Changing a nanobody's interface with cytidine deaminase

The binder covered a patch of Methanospirillum lacunae cytidine deaminase made mostly of beta strands, bordered by loops and a helical stretch near the N-terminus. The binder was a nanobody, a single antibody domain with three recognition loops, CDR1 to CDR3. All structures and outcomes here were model predictions, untested by experiment.

Target sequence: MPDQVSIEAQNNSYCPYSHFKVGAALLTANGAVFTGANVENVIYGSSVTAAEVAVYKAVSEGEQTFSAIAVMSSGGDFAYPCGSDRQKISEFGLDTRVVVSNGSEMKVTTIRDLLPNSFGPTDLA

Starting binder: QVQLQESGGGTVQPGGSLKLSCSAAPETFSSFQTIGWFRQAPGQEREFVAGILWGFGLTYYADSVKGRFTISRDNAMNAVYLQMNSVKAEDTAVYYCAARKDIGDPGDKGGYDYWGQGTQVTVSS

Predicted complex (target, then binder):
Amino acid sequence: MPDQVSIEAQNNSYCPYSHFKVGAALLTANGAVFTGANVENVIYGSSVTAAEVAVYKAVSEGEQTFSAIAVMSSGGDFAYPCGSDRQKISEFGLDTRVVVSNGSEMKVTTIRDLLPNSFGPTDLA
Amino acid sequence: QVQLQESGGGTVQPGGSLKLSCSAAPETFSSFQTIGWFRQAPGQEREFVAGILWGFGLTYYADSVKGRFTISRDNAMNAVYLQMNSVKAEDTAVYYCAARKDIGDPGDKGGYDYWGQGTQVTVSS
């Protein structure tokens, strides 16, 4: 897979209101990579994040087991997934790695570490 | 049991180019999710140069080599490369290839389980 995946995904961002480009790449257990970029709406509750797009693409193509998600933004700071995105990713497992980069540095964590004491599918059993 | 072997070292003039290679046996590089190049000059600690997250193809570089060095992979040849362009005297070092099975911070030298023997690069006029 090319080294441009997250960075190039953010170039397809639709962010006329915040001007904050975000790209995401989701790596599944099968080795497939699904990309996303944020799509803003004038009504912010209708906006979708880069991570949401990547997850929805993967699931809509039948991929439900994730290895990692990488997120990069144009702001130069680390762009961790928001709490809503953390919950959406956690639906498919807490051990999914989260890679955040500012172009110079990288940090790796897990959804488990970002969502301590989270509510998940096993809580409904 | 995994053996990493670097090659391609040698003497190069300032401003010149050199391409280093790393091979793995008996496993192929597809068994590893994080591969990095490190270097060590005499009397210095081993320092990060470049890394690649195999599944994503995402690459990371130390600030001192950005724009001059390129890490790449070749699955067919079972190799990881470091293309060194516009070399400087401070690039003189023994260069090491390293790998780990999981996704992790390529710059975290303590996270790597497998290291090569190293190849000497000398930049001199």

Residues are numbered sequentially along each chain, not by an antibody scheme. Every swap was made in the binder, and each design was compared with the baseline, the best design up to that point.

Design 1. Swapping F to L at position 56 and Y to Q at position 60, both in CDR2, was expected to raise affinity. F56 had rested against target A25, L27, A68, I69 and A70, whereas the smaller leucine reached only A25 and L27. Q60 met target M106, as tyrosine had, and binder I103 picked up target S67. These contacts did not readily explain the gain, and neither swap could be credited alone. This became the baseline.

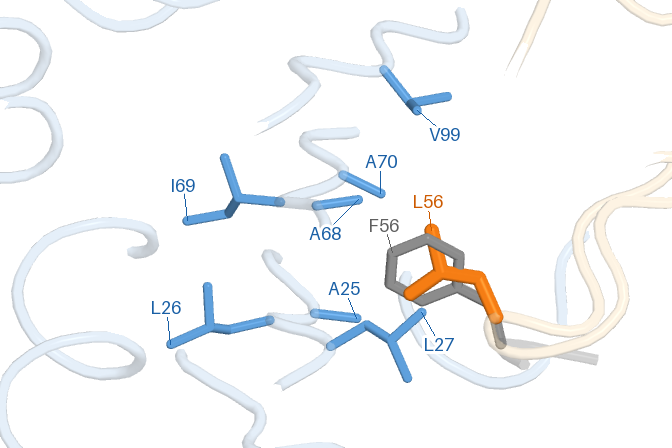
F to L at position 56, with the old side chain in gray, the new one in orange, and target residues including A25, L27 and A70 in blue. In every panel, a dashed line is a polar contact in that particular model; the text goes by what most predictions agree on, which may be fewer bonds.

Design 2. With L to A at position 53 in CDR2 and D to I at position 105 in CDR3, predicted affinity was far lower. The model could no longer place the binder reliably. L53 had lain against target V99 and M106, while D105 only grazed target M106 and V108. Shortening the leucine plausibly removed nonpolar support, though the isoleucine may have contributed. The baseline stood.

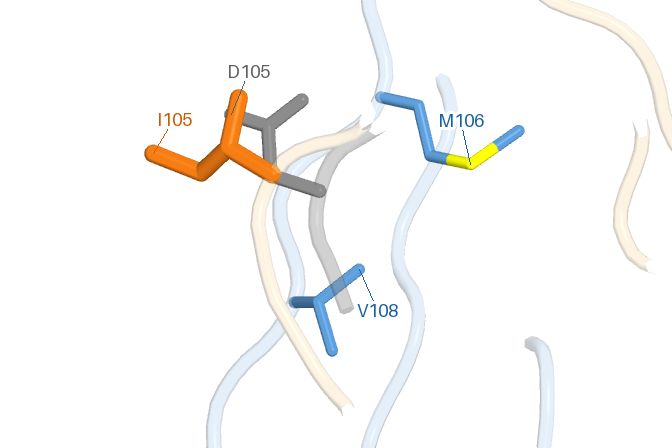
D to I at position 105 near target M106 and V108, overlaid on the earlier pose.

Design 3. For the variant with I to V at position 35 and L to F at position 56, predicted binding stayed about the same. Position 35, in CDR1, made no lasting target contact either way. F56 recovered target A68, I69 and A70, and binder I103 shifted from target S67 to A68. The wider contact brought no net gain, and neither swap was kept.

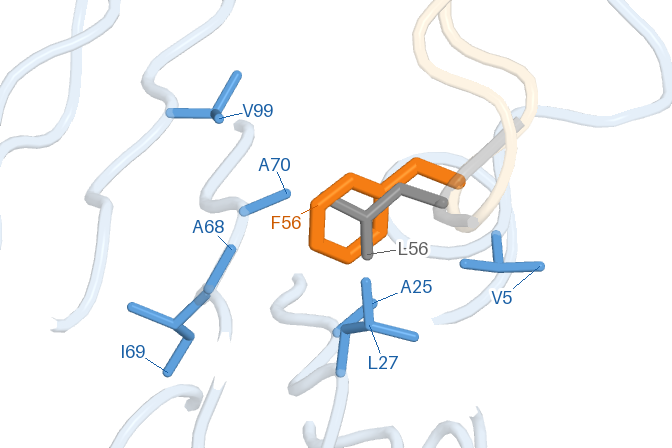
L to F at position 56 among target A25, L27, A68, I69 and A70.

Design 4. Introducing L to F at position 56 with I to V at position 103 improved predicted binding. F56 again filled out its nonpolar site, now with backbone hydrogen bonds to target Q4 and V5. In CDR3, V103 touched target A68 rather than S67 and kept both the contact and the backbone hydrogen bond with target R97. Binder Q33 and L58 gained target L27 and Q4, respectively. Since F56 had brought no gain in design 3, the shorter valine may have helped the loops settle, but it was not tested alone. This became the baseline.

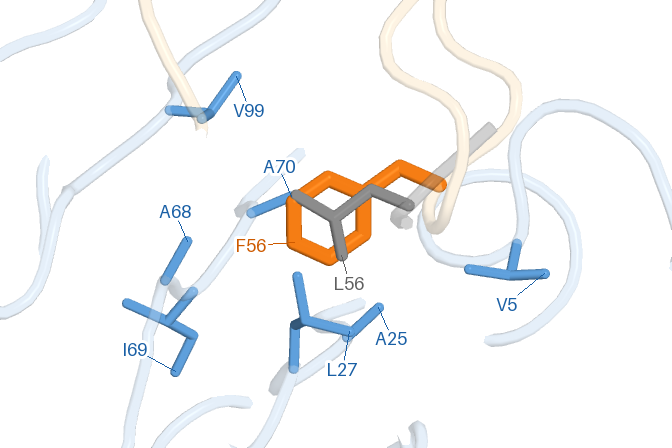
L to F at position 56 beside target V5, A25, L27 and A70.

Design 5. Per the model, D to F at position 105 moved binding upward. Aspartate had contacted target V108, and phenylalanine spanned both V108 and M106. An aromatic ring probably suited those nonpolar side chains better than a carboxylate, which is costly to strip of water. Binder Q60 also gained contact and a hydrogen bond with target E105, plus a hydrogen bond to the target M106 backbone. This single swap was carried into the baseline.

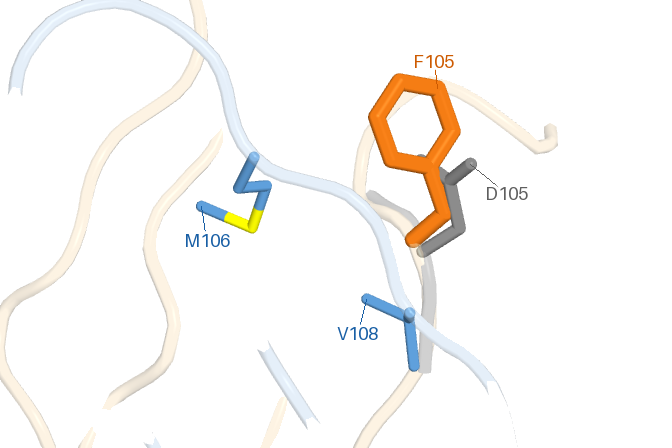
D to F at position 105 beside target M106 and V108.

Design 6. Swapping G to R at position 55 and F to H at position 56 was expected to lower affinity sharply, and no dependable pose emerged. G55 had brushed target V5 and V33, perhaps leaving little room for arginine, while histidine offered a more polar ring to the nonpolar F56 site. Either could have been responsible, and both were dropped.

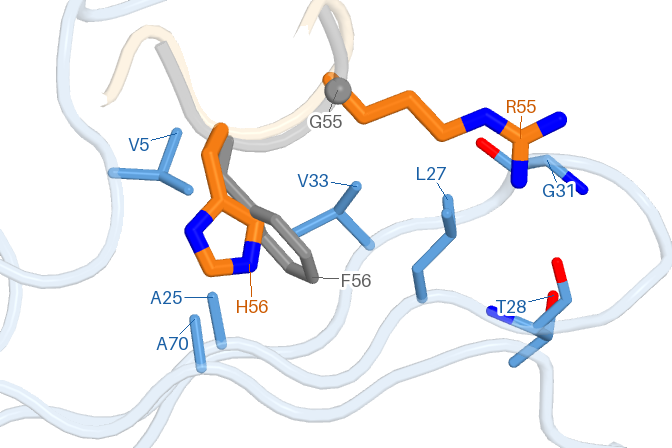
G to R at position 55 and F to H at position 56 near target V5, A25, L27 and V33, overlaid on the earlier pose.

Design 7. Once F to Y at position 56 was in the sequence, predicted affinity was much lower. Tyrosine hydrogen-bonded to the backbone of target A25 and A68 and still leaned on A25 and A70, but it lost L27, I69 and the backbone bond to V5. The new bonds apparently did not repay the cost of fitting a hydroxyl into this site. The baseline kept F56.

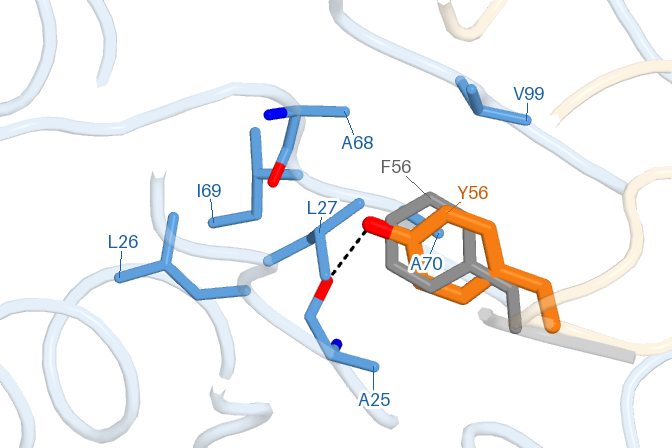
F to Y at position 56 among target A25, L27, A68 and A70.

Design 8. With F to L at position 56 and G to L at position 104, binding probably deteriorated. L56 kept the backbone bond to target V5 and contact with A25, L27 and A70, but lost A68 and I69. In CDR3, G104 had skimmed target R97 and V108, and leucine skimmed only V108. Poorer filling at 56 may have mattered, although leucine had been tolerated there in design 1, so the lost glycine was also a candidate. Neither swap was kept.

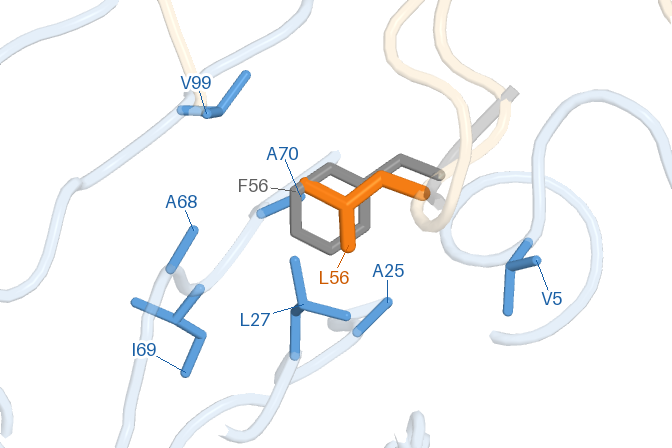
F to L at position 56 near target A25, L27, A68, I69 and A70.

Design 9. Introducing L to F at position 53 severely impaired predicted binding. Leucine had fitted against target V99 and M106, and with phenylalanine the binding pose became uncertain. Both residues are nonpolar, so size or shape was the likely problem. The baseline kept L53.

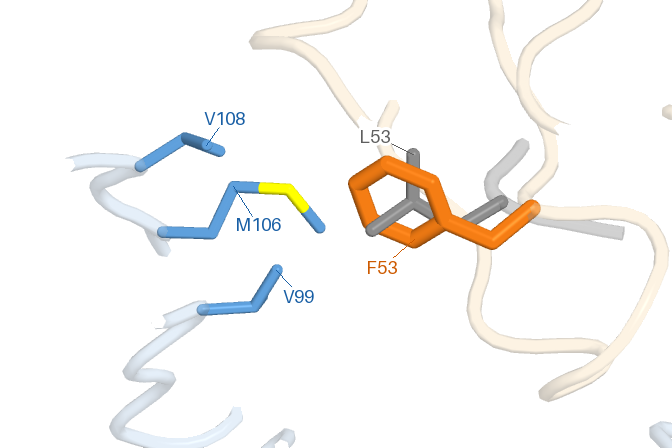
L to F at position 53 beside target V99, M106 and V108.

Design 10. Per the model, D to K at position 102 with V to P at position 103 moved binding far downward, leaving no trustworthy pose. D102 had formed a salt bridge with target R97, and lysine reversed its charge. V103 had touched target A68 and R97 and hydrogen-bonded to R97 through its backbone, which proline would constrain. Either change could have loosened CDR3, and both were discarded.

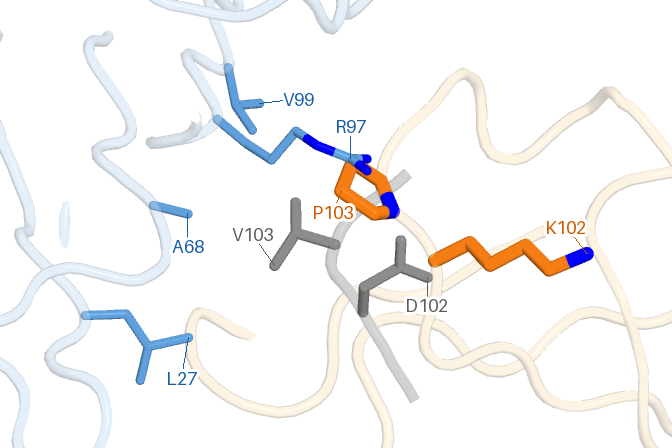
D to K at position 102 and V to P at position 103 near target A68 and R97, overlaid on the earlier pose.

Design 11. Swapping F to R at position 56 and R to I at position 100 was expected to cut affinity heavily, and the binder's placement was unresolved. R100, in CDR3, had sat close to target R97, so removing it might have eased repulsion. Any such benefit was plausibly outweighed by putting a charge in the nonpolar F56 site, though the effects were not separated. The baseline stood.

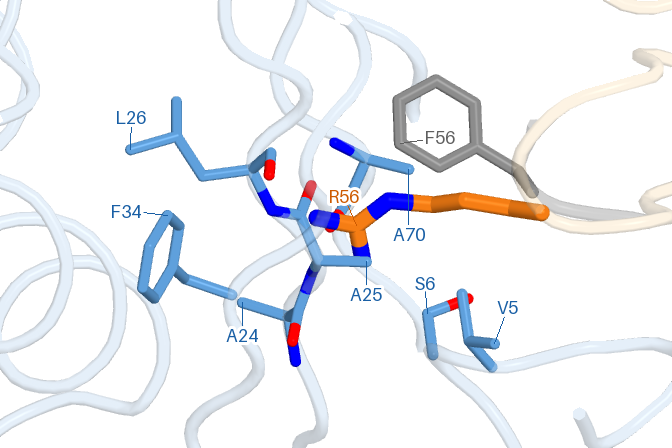
F to R at position 56 near target V5, A25 and A70, overlaid on the earlier pose.

Design 12. With L to K at position 53 and G to R at position 55, predicted affinity was far lower, with no reliable pose. L53 had met target V99 and M106, and G55 had lain near target V5 and V33. Long, positive side chains probably suited these nonpolar neighbors poorly. Neither swap was retained.

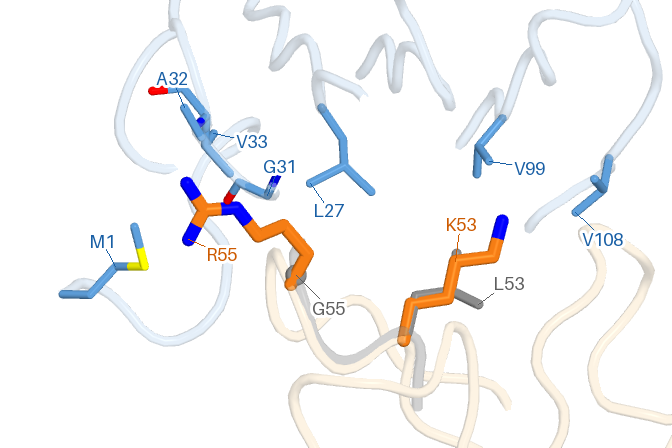
L to K at position 53 and G to R at position 55 near target V33 and V99, overlaid on the earlier pose.

Design 13. For L to Y at position 58 with D to G at position 102, binding probably deteriorated greatly, and the model settled on no clear pose. L58, in CDR2, had lightly touched a rim including target Q4, M72, V99 and S101, where tyrosine may have been too bulky. Glycine at 102 could not form the salt bridge to target R97. The baseline was unchanged.

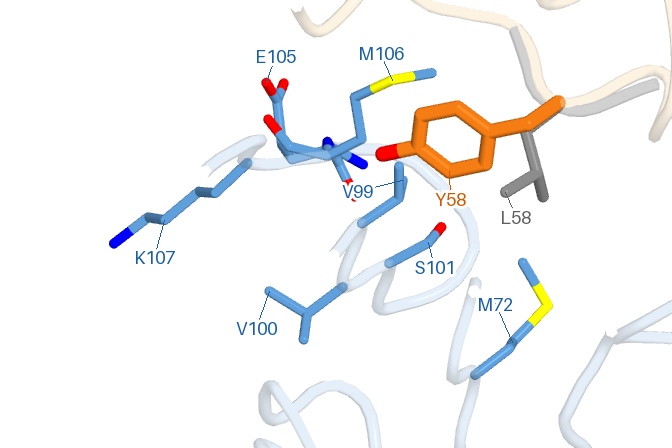
L to Y at position 58 near target M72, V99 and S101, overlaid on the earlier pose.

Design 14. Introducing F to N at position 56 and Q to Y at position 60 greatly impaired predicted binding and left the pose in doubt. Asparagine was probably too small and polar to replace the ring, while tyrosine removed the amide that had hydrogen-bonded to target E105 and M106. The starting binder had accommodated Y60, making position 56 the likelier cause. Both swaps were dropped.

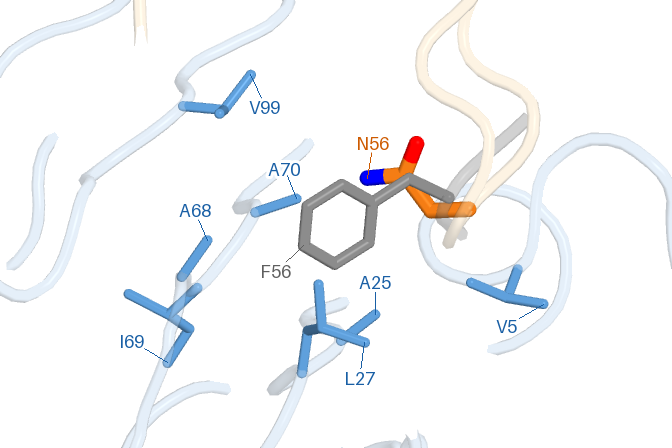
F to N at position 56 among target A25, L27 and A70, overlaid on the earlier pose.

Design 15. Per the model, G to D at position 57 with P to T at position 106 moved binding steeply downward, with no credible pose. G57, in CDR2, had shared a backbone hydrogen bond with target D3, which an aspartate might repel. Binder P106 had rested on target M106 and may also have stiffened CDR3. The baseline kept both original residues.

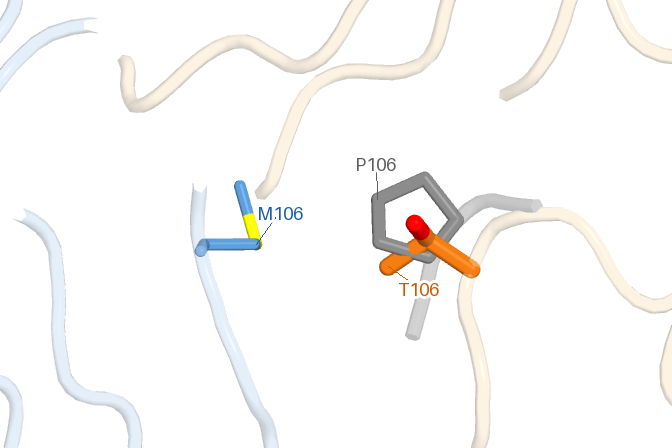
P to T at position 106 beside target M106, overlaid on the earlier pose.

Design 16. Swapping F to Y at position 56 and P to K at position 106 was expected to reduce affinity drastically, and the binder could not be placed with confidence. Tyrosine alone had caused a large predicted loss in design 7. Lysine replaced the proline against target M106 with a flexible, charged chain, but its share of the loss was unclear. The baseline stood.

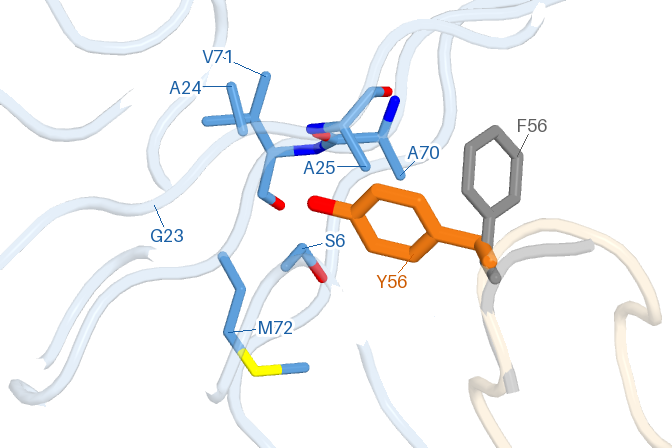
F to Y at position 56 near target A25, A70 and M72, overlaid on the earlier pose.

The best overall was design 5, which differed from the start by Y to Q at position 60, I to V at position 103 and D to F at position 105. Its predicted binding was far better than the start's, although the modelled interface was only moderately certain.

Final binder: QVQLQESGGGTVQPGGSLKLSCSAAPETFSSFQTIGWFRQAPGQEREFVAGILWGFGLTQYADSVKGRFTISRDNAMNAVYLQMNSVKAEDTAVYYCAARKDVGFPGDKGGYDYWGQGTQVTVSS

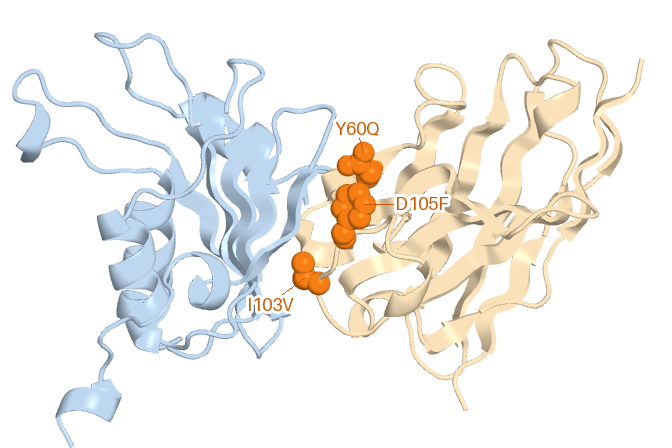
The final complex, with the target in pale blue, the binder in pale orange, and side chains that differ from the start as orange spheres.

For this target, the predictions favored well-fitted nonpolar side chains on the strands, with polar partners around the edge. The clearest preferences came from single swaps: phenylalanine over tyrosine at binder position 56, against target A25, L27 and A68 to A70; leucine over phenylalanine at 53, against target V99 and M106; and phenylalanine over aspartate at 105, across target M106 and V108. Paired swaps gave weaker support for binder Q60 bonding to target E105, D102 pairing with target R97, a compact V103, P106 against target M106, L58, and glycines at 55, 57 and 104. The predictions argued against polar or charged side chains at binder position 56, a change of size or charge at 53, added bulk at 55, and loss of the negative charge facing target R97.